# Side-chain replacements in a minibinder against a Pocilloporidae C-type lectin domain-containing protein

The target was a C-type lectin domain-containing protein from Pocilloporidae.

Target sequence, possibly a single domain of the protein: MELPGTECQATCFKNSSYIFSKSGRKWYQNRHVCYKQGGDLVSIETQEEWQFISHEIQKRGTSNTSAWHIGLRKRDGDWTWSSGENLSISKWRDSQPDGNDSCAEMSKNGGLFNGISRYDKNAFICEMPGSKITFQP

Starting minibinder, 72 residues: QGSDEIVEPVAEFTLEGNNVWVELSKKGNYHIYIKHKGKNHELIVPKSEFSGASSILEAIKDRVREFIKENQ

Predicted structure:
């Protein structure tokens, strides 16, 4: 008999599973958490994926959680996803990113991207390949 | 962080179709993260293991190539 408190149920979209945290630490610390789960910080590569994630974070936003780190960071002057894909759908908030920003977050307000310092702390979104996680510990 | 805090990024690259990123910890350990055949791996390699190398990046890449050979 499985205990209810040991259940881990990811939210699924197409061939990926997602975990939306309620809080978090610095961008690279959050990346480590996702990595240890078998995934990475989310890569948002299609309009459909963006709409799904934007909808989820609007439902999950609170006074304490209004933005989530995503797997978008600057490498060699270019913004690329943790998947390795180039940024193809731009959802930057007006005047973003700033020239000194190196990582990104997604706001519950409109699903827009903000550039951030890698030292900024926030909640985060993991993406893991594959279908729904079973309840087996 | 725990007992060995990550303090700086070192590199991020693709090697033989494997995504790799590397960080250096406060205690001088390289943390090498390799996504190989869809699975995430971590190698922790003390800085001293590369003490004779003329290029740290190339030494790291050699270590990744060794991992790939061992995990075909």
């Amino acid at each position: 008999m499985e205990l209810p408190g040991t259940e881990c149920q990811a939210t699924c979209f197409k061939n990926s599973s997602y975990i939306f945290s309620k809080s978090g630490r610095k961008w690279y610390q959050n990346r480590h958490v996702c990595y240890k789960q078998g995934g990475d910080l989310v890569s948002i590569e299609t309009q459909e994926e963006w709409q799904f994630i934007s909808h989820e974070i609007q439902k999950r936003g609170t006074s304490n959680t209004s933005a989530w780190h995503i797997g978008l960071r600057k490498r060699d002057g270019d913004w690329t996803w943790s998947s390795g894909e180039n940024l193809s759908i731009s959802k930057w908030r007006d005047s973003q990113p700033d020239g000194n920003d190196s990582c990104a977050e997604m706001s519950k307000n409109g699903g827009l991207f903000n550039g951030i310092s890698r030292y900024d702390k926030n909640a985060f979104i993991c993406e893991m390949p594959g279908s729904k996680i079973t309840f087996q510990p | 962080q725990g007992s060995d805090e990550i303090v700086e990024p070192v590199a991020e690259f693709t090697l033989e179709g494997n995504n790799v990123w590397v960080e250096l910890s406060k205690k001088g350990n390289y943390h090498i993260y390799i996504k190989h055949k869809g699975k995430n791996h971590e190698l922790i390699v003390p800085k001293s293991e590369f003490s004779g190398a003329s290029s740290i990046l190339e030494a790291i890449k050699d270590r990744v190539r060794e991992f790939i050979k061992e995990n075909q």

All structures and binding outcomes here were computational predictions, and none was measured in an experiment.

## The sheet facing target Tyr35

The first variant, W21V, ranked far lower than the starting design. Binder Trp21, on the second strand, had rested against Arg31, His32 and Tyr35 in a helical part of the target. With valine there, the calculation could not place the binder with confidence. A short, branched side chain probably could not span the distance that the indole had covered.

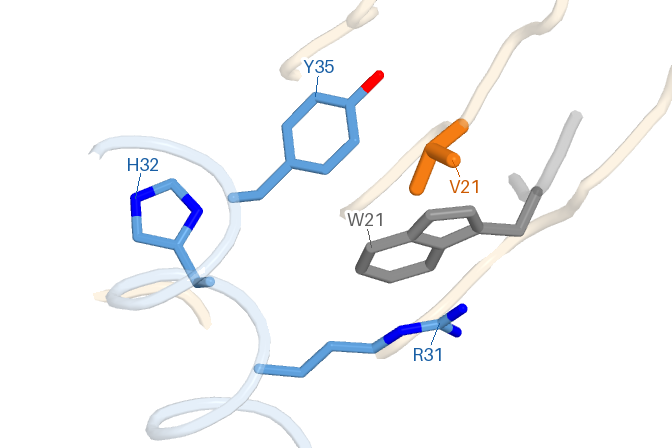
W21V beside target Arg31, His32 and Tyr35, with the old side chain in gray, the new one in orange and the target's residues in blue. These views use one predicted model apiece and draw its polar contacts as dashes; the text goes by what most predictions agree on, which may be fewer bonds.

With N40M, predicted affinity fell steeply. On the fourth strand, binder Asn40 had hydrogen-bonded to the backbone of target Tyr35 and Gly39 while lying against Tyr35 and Gly38, where the helix gives way to a loop. No reliable binding arrangement emerged for the variant. Methionine is longer and has no amide, so lost hydrogen bonds and a poorer fit could both have contributed.

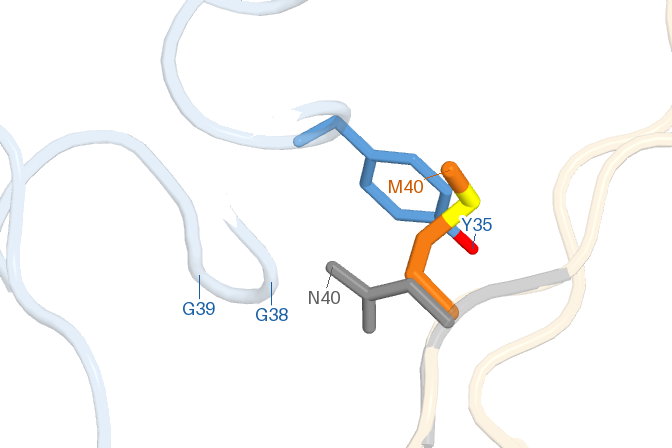
N40M overlaid on the earlier design's pose, with target Tyr35, Gly38 and Gly39.

W21Q was strongly disfavored by the calculation. The tryptophan's packing against target Arg31, His32 and Tyr35 again gave way to an uncertain placement. Glutamine reaches farther than valine, but it is flexible and polar. Taken together, the two replacements suggested that this patch called for a broad, flat surface.

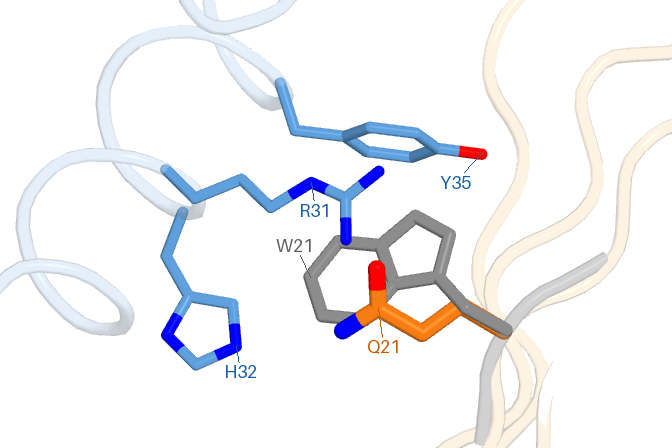
W21Q superimposed on the earlier design's pose, with target Arg31, His32 and Tyr35.

## The target's arginine cluster and nearby His32

E12K ranked far worse than the starting design, which was still the current lead. Binder Glu12, on the first strand, had formed salt bridges with target Arg31, Arg73 and Arg75, and had also lain along Arg75. The lysine variant had no dependable pose. Reversing the charge presumably turned attraction to these arginines into repulsion.

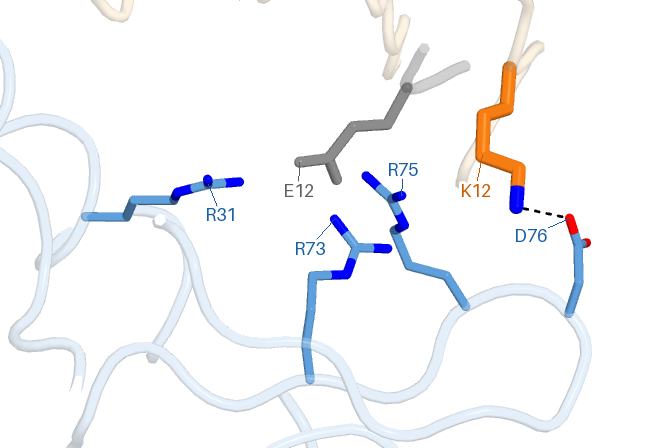
E12K with target Arg31, Arg73, Arg75 and Asp76.

Predicted affinity also fell with E12A, though less steeply. Alanine cannot form the glutamate's salt bridges, and the binder's position on the target was again unresolved. Because alanine adds neither bulk nor positive charge, this variant argued that the carboxylate was valuable in itself.

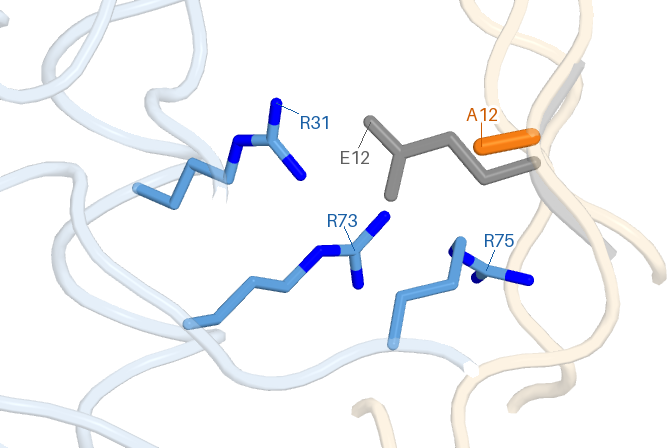
E12A with target Arg31, Arg73 and Arg75.

The replacement E23Y ranked far below the current lead. Binder Glu23, on the same face of the second strand as Trp21, had made a hydrogen bond to target His32. Tyrosine can hydrogen-bond too, but its hydroxyl sits at the end of a large, rigid ring, which may have missed the histidine or crowded its neighbors. The variant gave no trustworthy complex in which to check either idea.

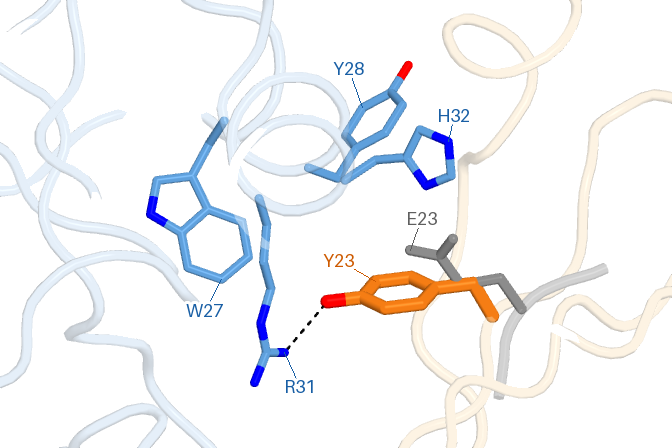
E23Y with target Trp27, Tyr28, Arg31 and His32.

The calculation heavily disfavored E12W. With the salt bridges to target Arg31, Arg73 and Arg75 removed, it found no convincing way to seat the binder. An indole can stack against arginine, but that possibility apparently did not make up for the missing negative charge. The starting design remained the current lead.

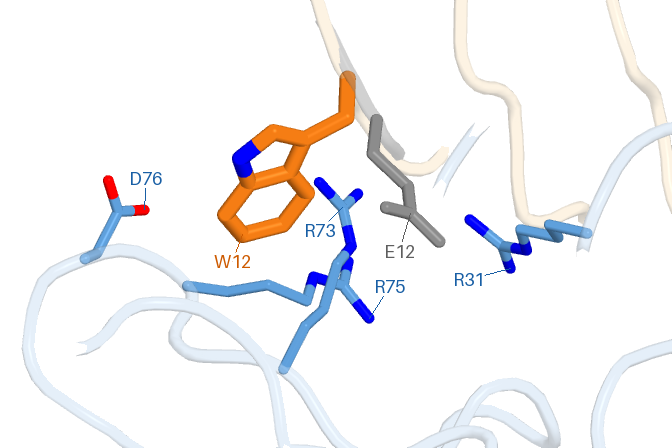
E12W with target Arg31, Arg73, Arg75 and Asp76.

## Along the target helix, from Tyr28 to Tyr35

V7E left the ranking essentially unchanged. Binder Val7, on the first strand, had only grazed target Arg118, and the glutamate made similarly faint contact with target Tyr28. Elsewhere, target His32 lost its packing with binder Ile6 and its hydrogen bond with binder Glu23, at no evident cost. This hinted that the drop with E23Y had involved more than a missing hydrogen bond. V7E was not carried forward.

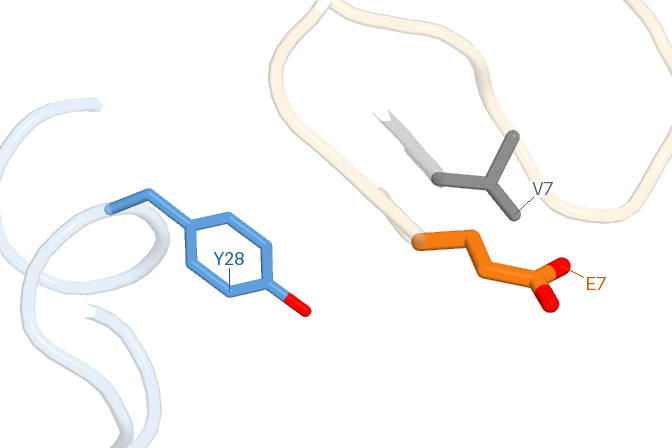
V7E beside target Tyr28.

Y33A ranked higher and became the current lead. On the third strand, binder Tyr33 had hydrogen-bonded to target His32 and pressed against both His32 and Tyr35, whereas alanine kept only the Tyr35 contact. The binder also shifted on the target. Its Ile6 gained a backbone hydrogen bond to target Gln29, its Val7 gained one to target Tyr28, and its Pro9 settled against that same tyrosine.

A reasonable reading is that the bulky ring had held the binder in a less favorable position, and that removing it let the N-terminal segment engage. A side chain can make attractive contacts of its own and still cost the interface as a whole.

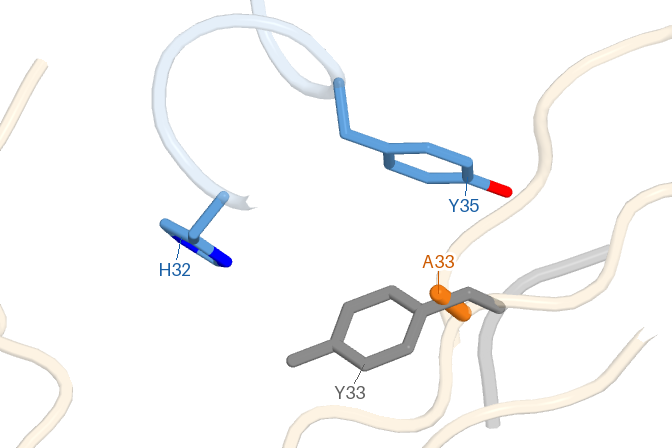
Y33A with target His32 and Tyr35.

Adding W21F raised predicted affinity sharply, making W21F/Y33A the current lead. In the shifted pose, binder Trp21 had lain against target Arg31 and Tyr35, and phenylalanine touched the same pair. Meanwhile, binder Lys35 lost its packing against target Tyr35 and Asp40, along with its salt bridge to that aspartate.

These contacts did not explain the gain. Phenylalanine may have retained the aromatic face that valine and glutamine lacked while fitting more easily than tryptophan. Those two replacements were made before Y33A, however, so the comparison was imperfect.

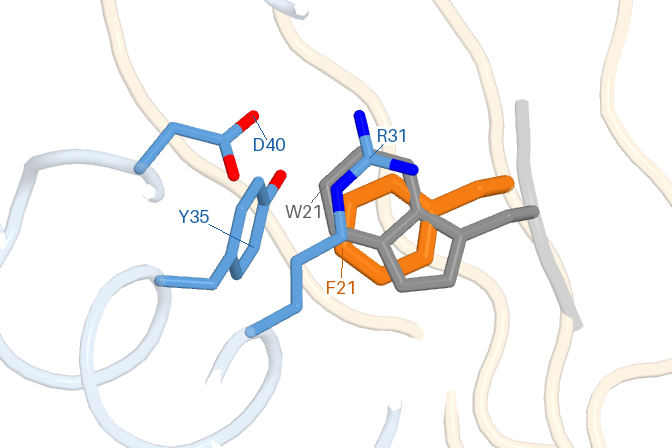
W21F with target Arg31, Tyr35 and Asp40.

## Polar contacts around the helix, from the first and fourth strands

E12M ranked far lower than the current lead. Binder Glu12 had kept its salt bridges to target Arg31, Arg73 and Arg75 through the shift in pose, and with methionine the complex could no longer be modelled confidently. Methionine roughly matches glutamate in reach but is neutral, which again pointed to charge as the property that mattered.

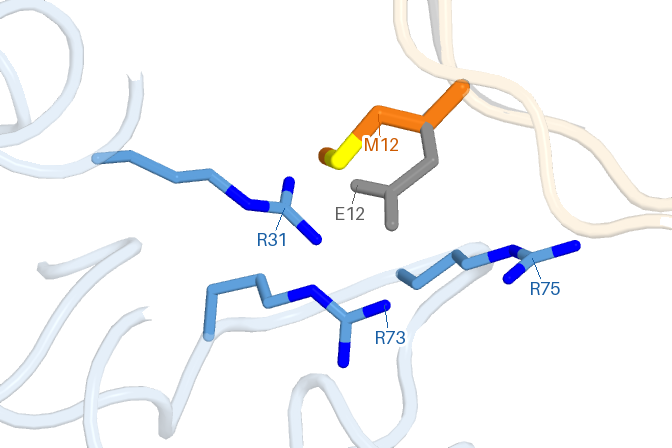
E12M laid over the earlier design's pose, with target Arg31, Arg73 and Arg75.

For E42D, predicted affinity fell. Binder Glu42, on the fourth strand, had formed a salt bridge with target Lys36, and aspartate formed one as well. The contacts therefore offered no clear cause, although a side chain shorter by one methylene may have met the lysine with poorer geometry.

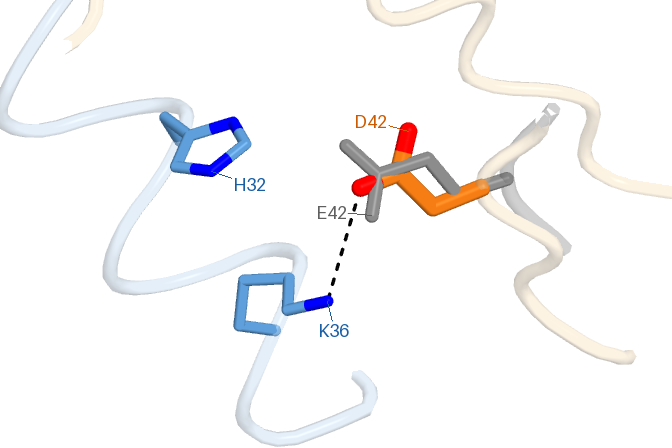
E42D with target His32 and Lys36.

The N40Q variant ranked much worse. Like binder Asn40, the glutamine hydrogen-bonded to the backbone of target Tyr35 and Gly39 and touched Tyr35, but its other packing contact moved from Gly38 to Gly39. So small a difference did not readily account for so large a drop. Perhaps the longer side chain could place its amide there only under strain, which would make length important alongside hydrogen bonding.

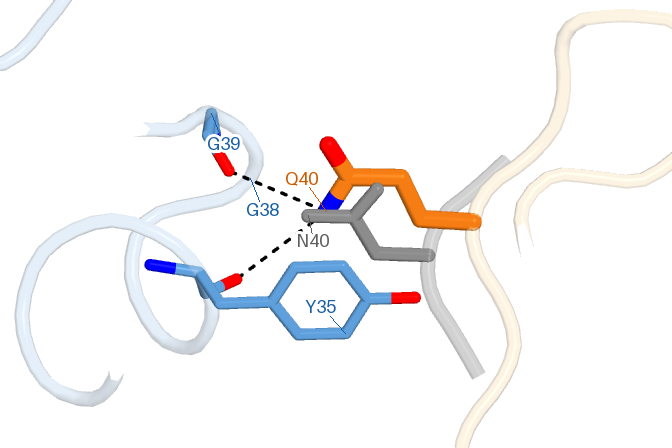
N40Q with target Tyr35, Gly38 and Gly39.

F13L was disfavored, and W21F/Y33A stayed the current lead. Binder Phe13, on the first strand, had only brushed target Arg75, and leucine did the same, leaving the result unexplained at the interface. The ring may have helped support the strand that presented Glu12, but that was conjecture.

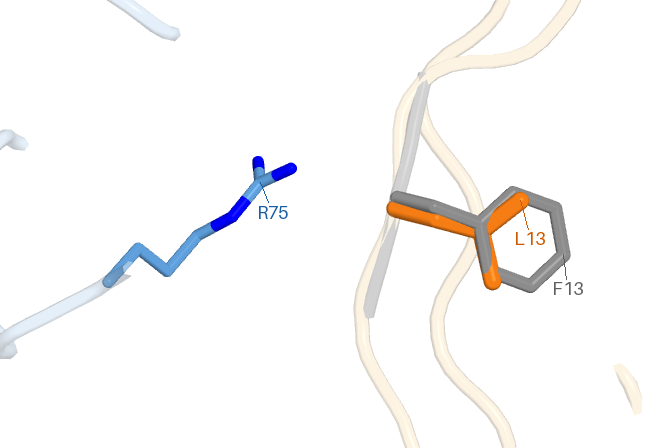
F13L beside target Arg75.

## Target His32, Tyr35 and the surrounding loops

Predicted affinity dropped sharply with A33E. Binder Ala33 had sat against target Tyr35, and the glutamate variant had no well-defined bound position. A likely reason is the cost of stripping water from a carboxylate beside an aromatic ring, possibly compounded by repulsion from binder Glu23 on the neighboring strand.

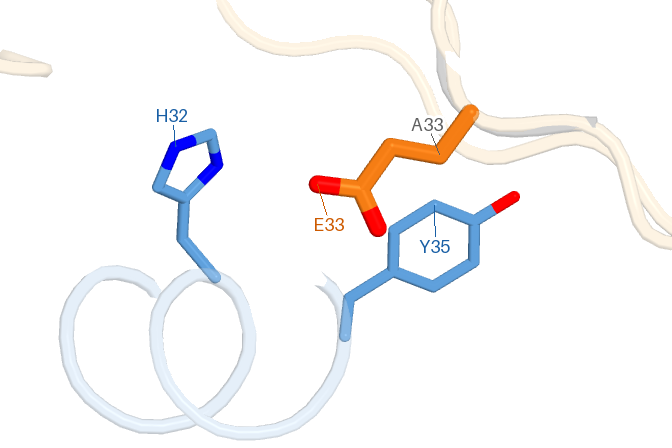
A33E overlaid on the earlier design's pose, with target His32 and Tyr35.

E8I ranked far worse than the current lead. In that design, binder Glu8 on the first strand had hydrogen-bonded to Tyr119 in a target loop. Isoleucine made no consistent contact with the target, and a hydrogen bond between binder Thr14 and target Arg75 also disappeared. The nonpolar side chain could not replace the bond to Tyr119, and the more distant loss suggested that the strand's seating had been disturbed.

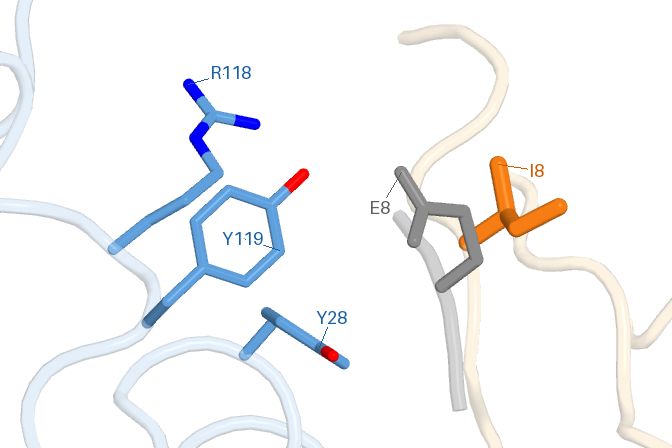
E8I with target Tyr28, Arg118 and Tyr119.

A33M was favored by the calculation and joined W21F in the current lead. Where binder Ala33 had touched only target Tyr35, methionine reached both His32 and Tyr35. Binder Glu23 gained packing against target His32, and binder Glu42 against target Lys36. Target Tyr35 also acquired a backbone hydrogen bond from binder Lys35 while losing one from binder His41.

Methionine probably filled space that alanine had left open, without the rigid bulk of tyrosine or the charge of glutamate. On that reading, the earlier benefit of alanine had reflected relief from an awkward shape more than a need for a small residue.

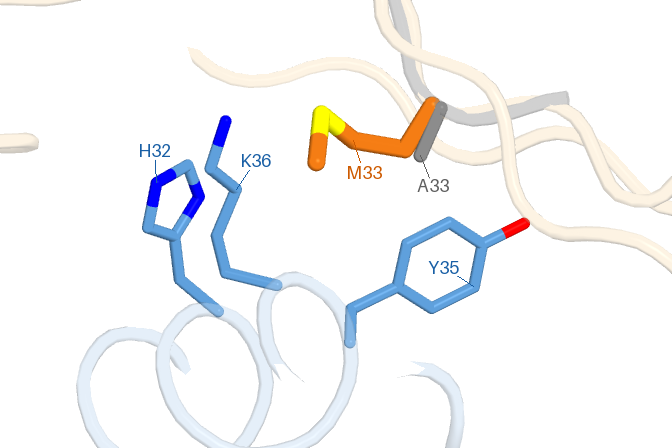
A33M with target His32, Tyr35 and Lys36.

N40S ranked far below this new lead and was not kept. Serine still touched target Tyr35, but it lost the asparagine's hydrogen bonds to the backbone of Tyr35 and Gly39, as well as the contact with Gly38. Binder Glu42 also stopped packing against target Lys36. Serine was probably too short to bridge these backbone groups. With the methionine and glutamine results, this suggested a need for an amide at just the reach of asparagine.

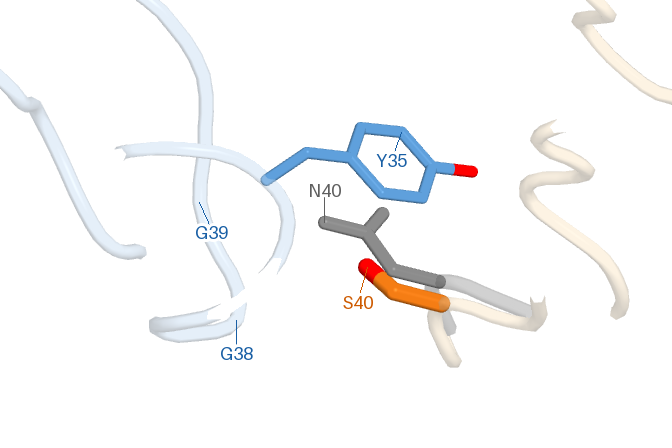
N40S with target Tyr35, Gly38 and Gly39.

## The interface as a whole

The best design was W21F/Y33M, with position 33 having passed through alanine on the way. It ranked far higher than the starting design, and its interface was predicted with confidence.

Final sequence: QGSDEIVEPVAEFTLEGNNVFVELSKKGNYHIMIKHKGKNHELIVPKSEFSGASSILEAIKDRVREFIKENQ

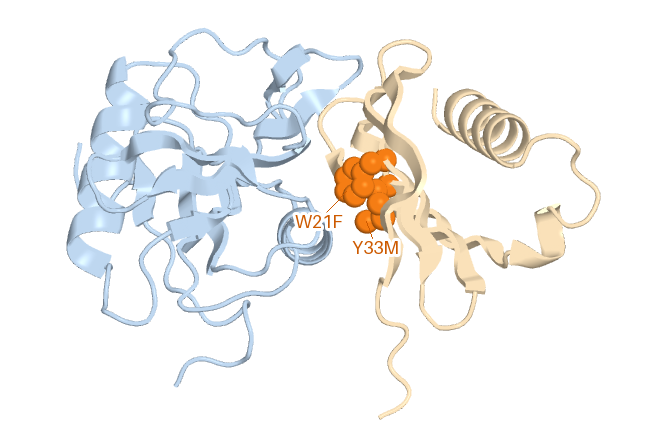
The whole final complex, with the target in pale blue, the binder in pale orange and the W21F/Y33M side chains as orange spheres.

Against the target's helix, the predictions favored well-fitted nonpolar side chains: phenylalanine at binder position 21 for target Arg31 and Tyr35, and flexible methionine at position 33 for target His32 and Tyr35. The larger original rings ranked lower, while valine or glutamine at 21 and glutamate at 33 were strongly disfavored. In the final model, backbone hydrogen bonds also tied binder Ile34 and Lys35 to target Tyr35. The binder's N-terminal Glu5, Ile6, Val7 and Pro9 extended the interface over target Arg25, Tyr28, Gln29 and Arg118, although their separate contributions were largely untested.

Around that core, the predictions favored polar groups of particular charge and length. Binder position 12 did best with glutamate facing target Arg31, Arg73 and Arg75, and every neutral or positive replacement tried there ranked lower. Position 40 did best with asparagine against the backbone of target Tyr35 and Gly39. Glutamate was preferred to aspartate at 42, opposite target Lys36, and to tyrosine at 23, opposite target His32. The calculation also favored keeping binder Glu8 and Phe13, though neither was among the final model's main contacts. By these predictions, a binder for this target should cover the helix without crowding it, and should avoid losing the negative charge at 12, adding one at 33, or altering the reach of Asn40 and Glu42.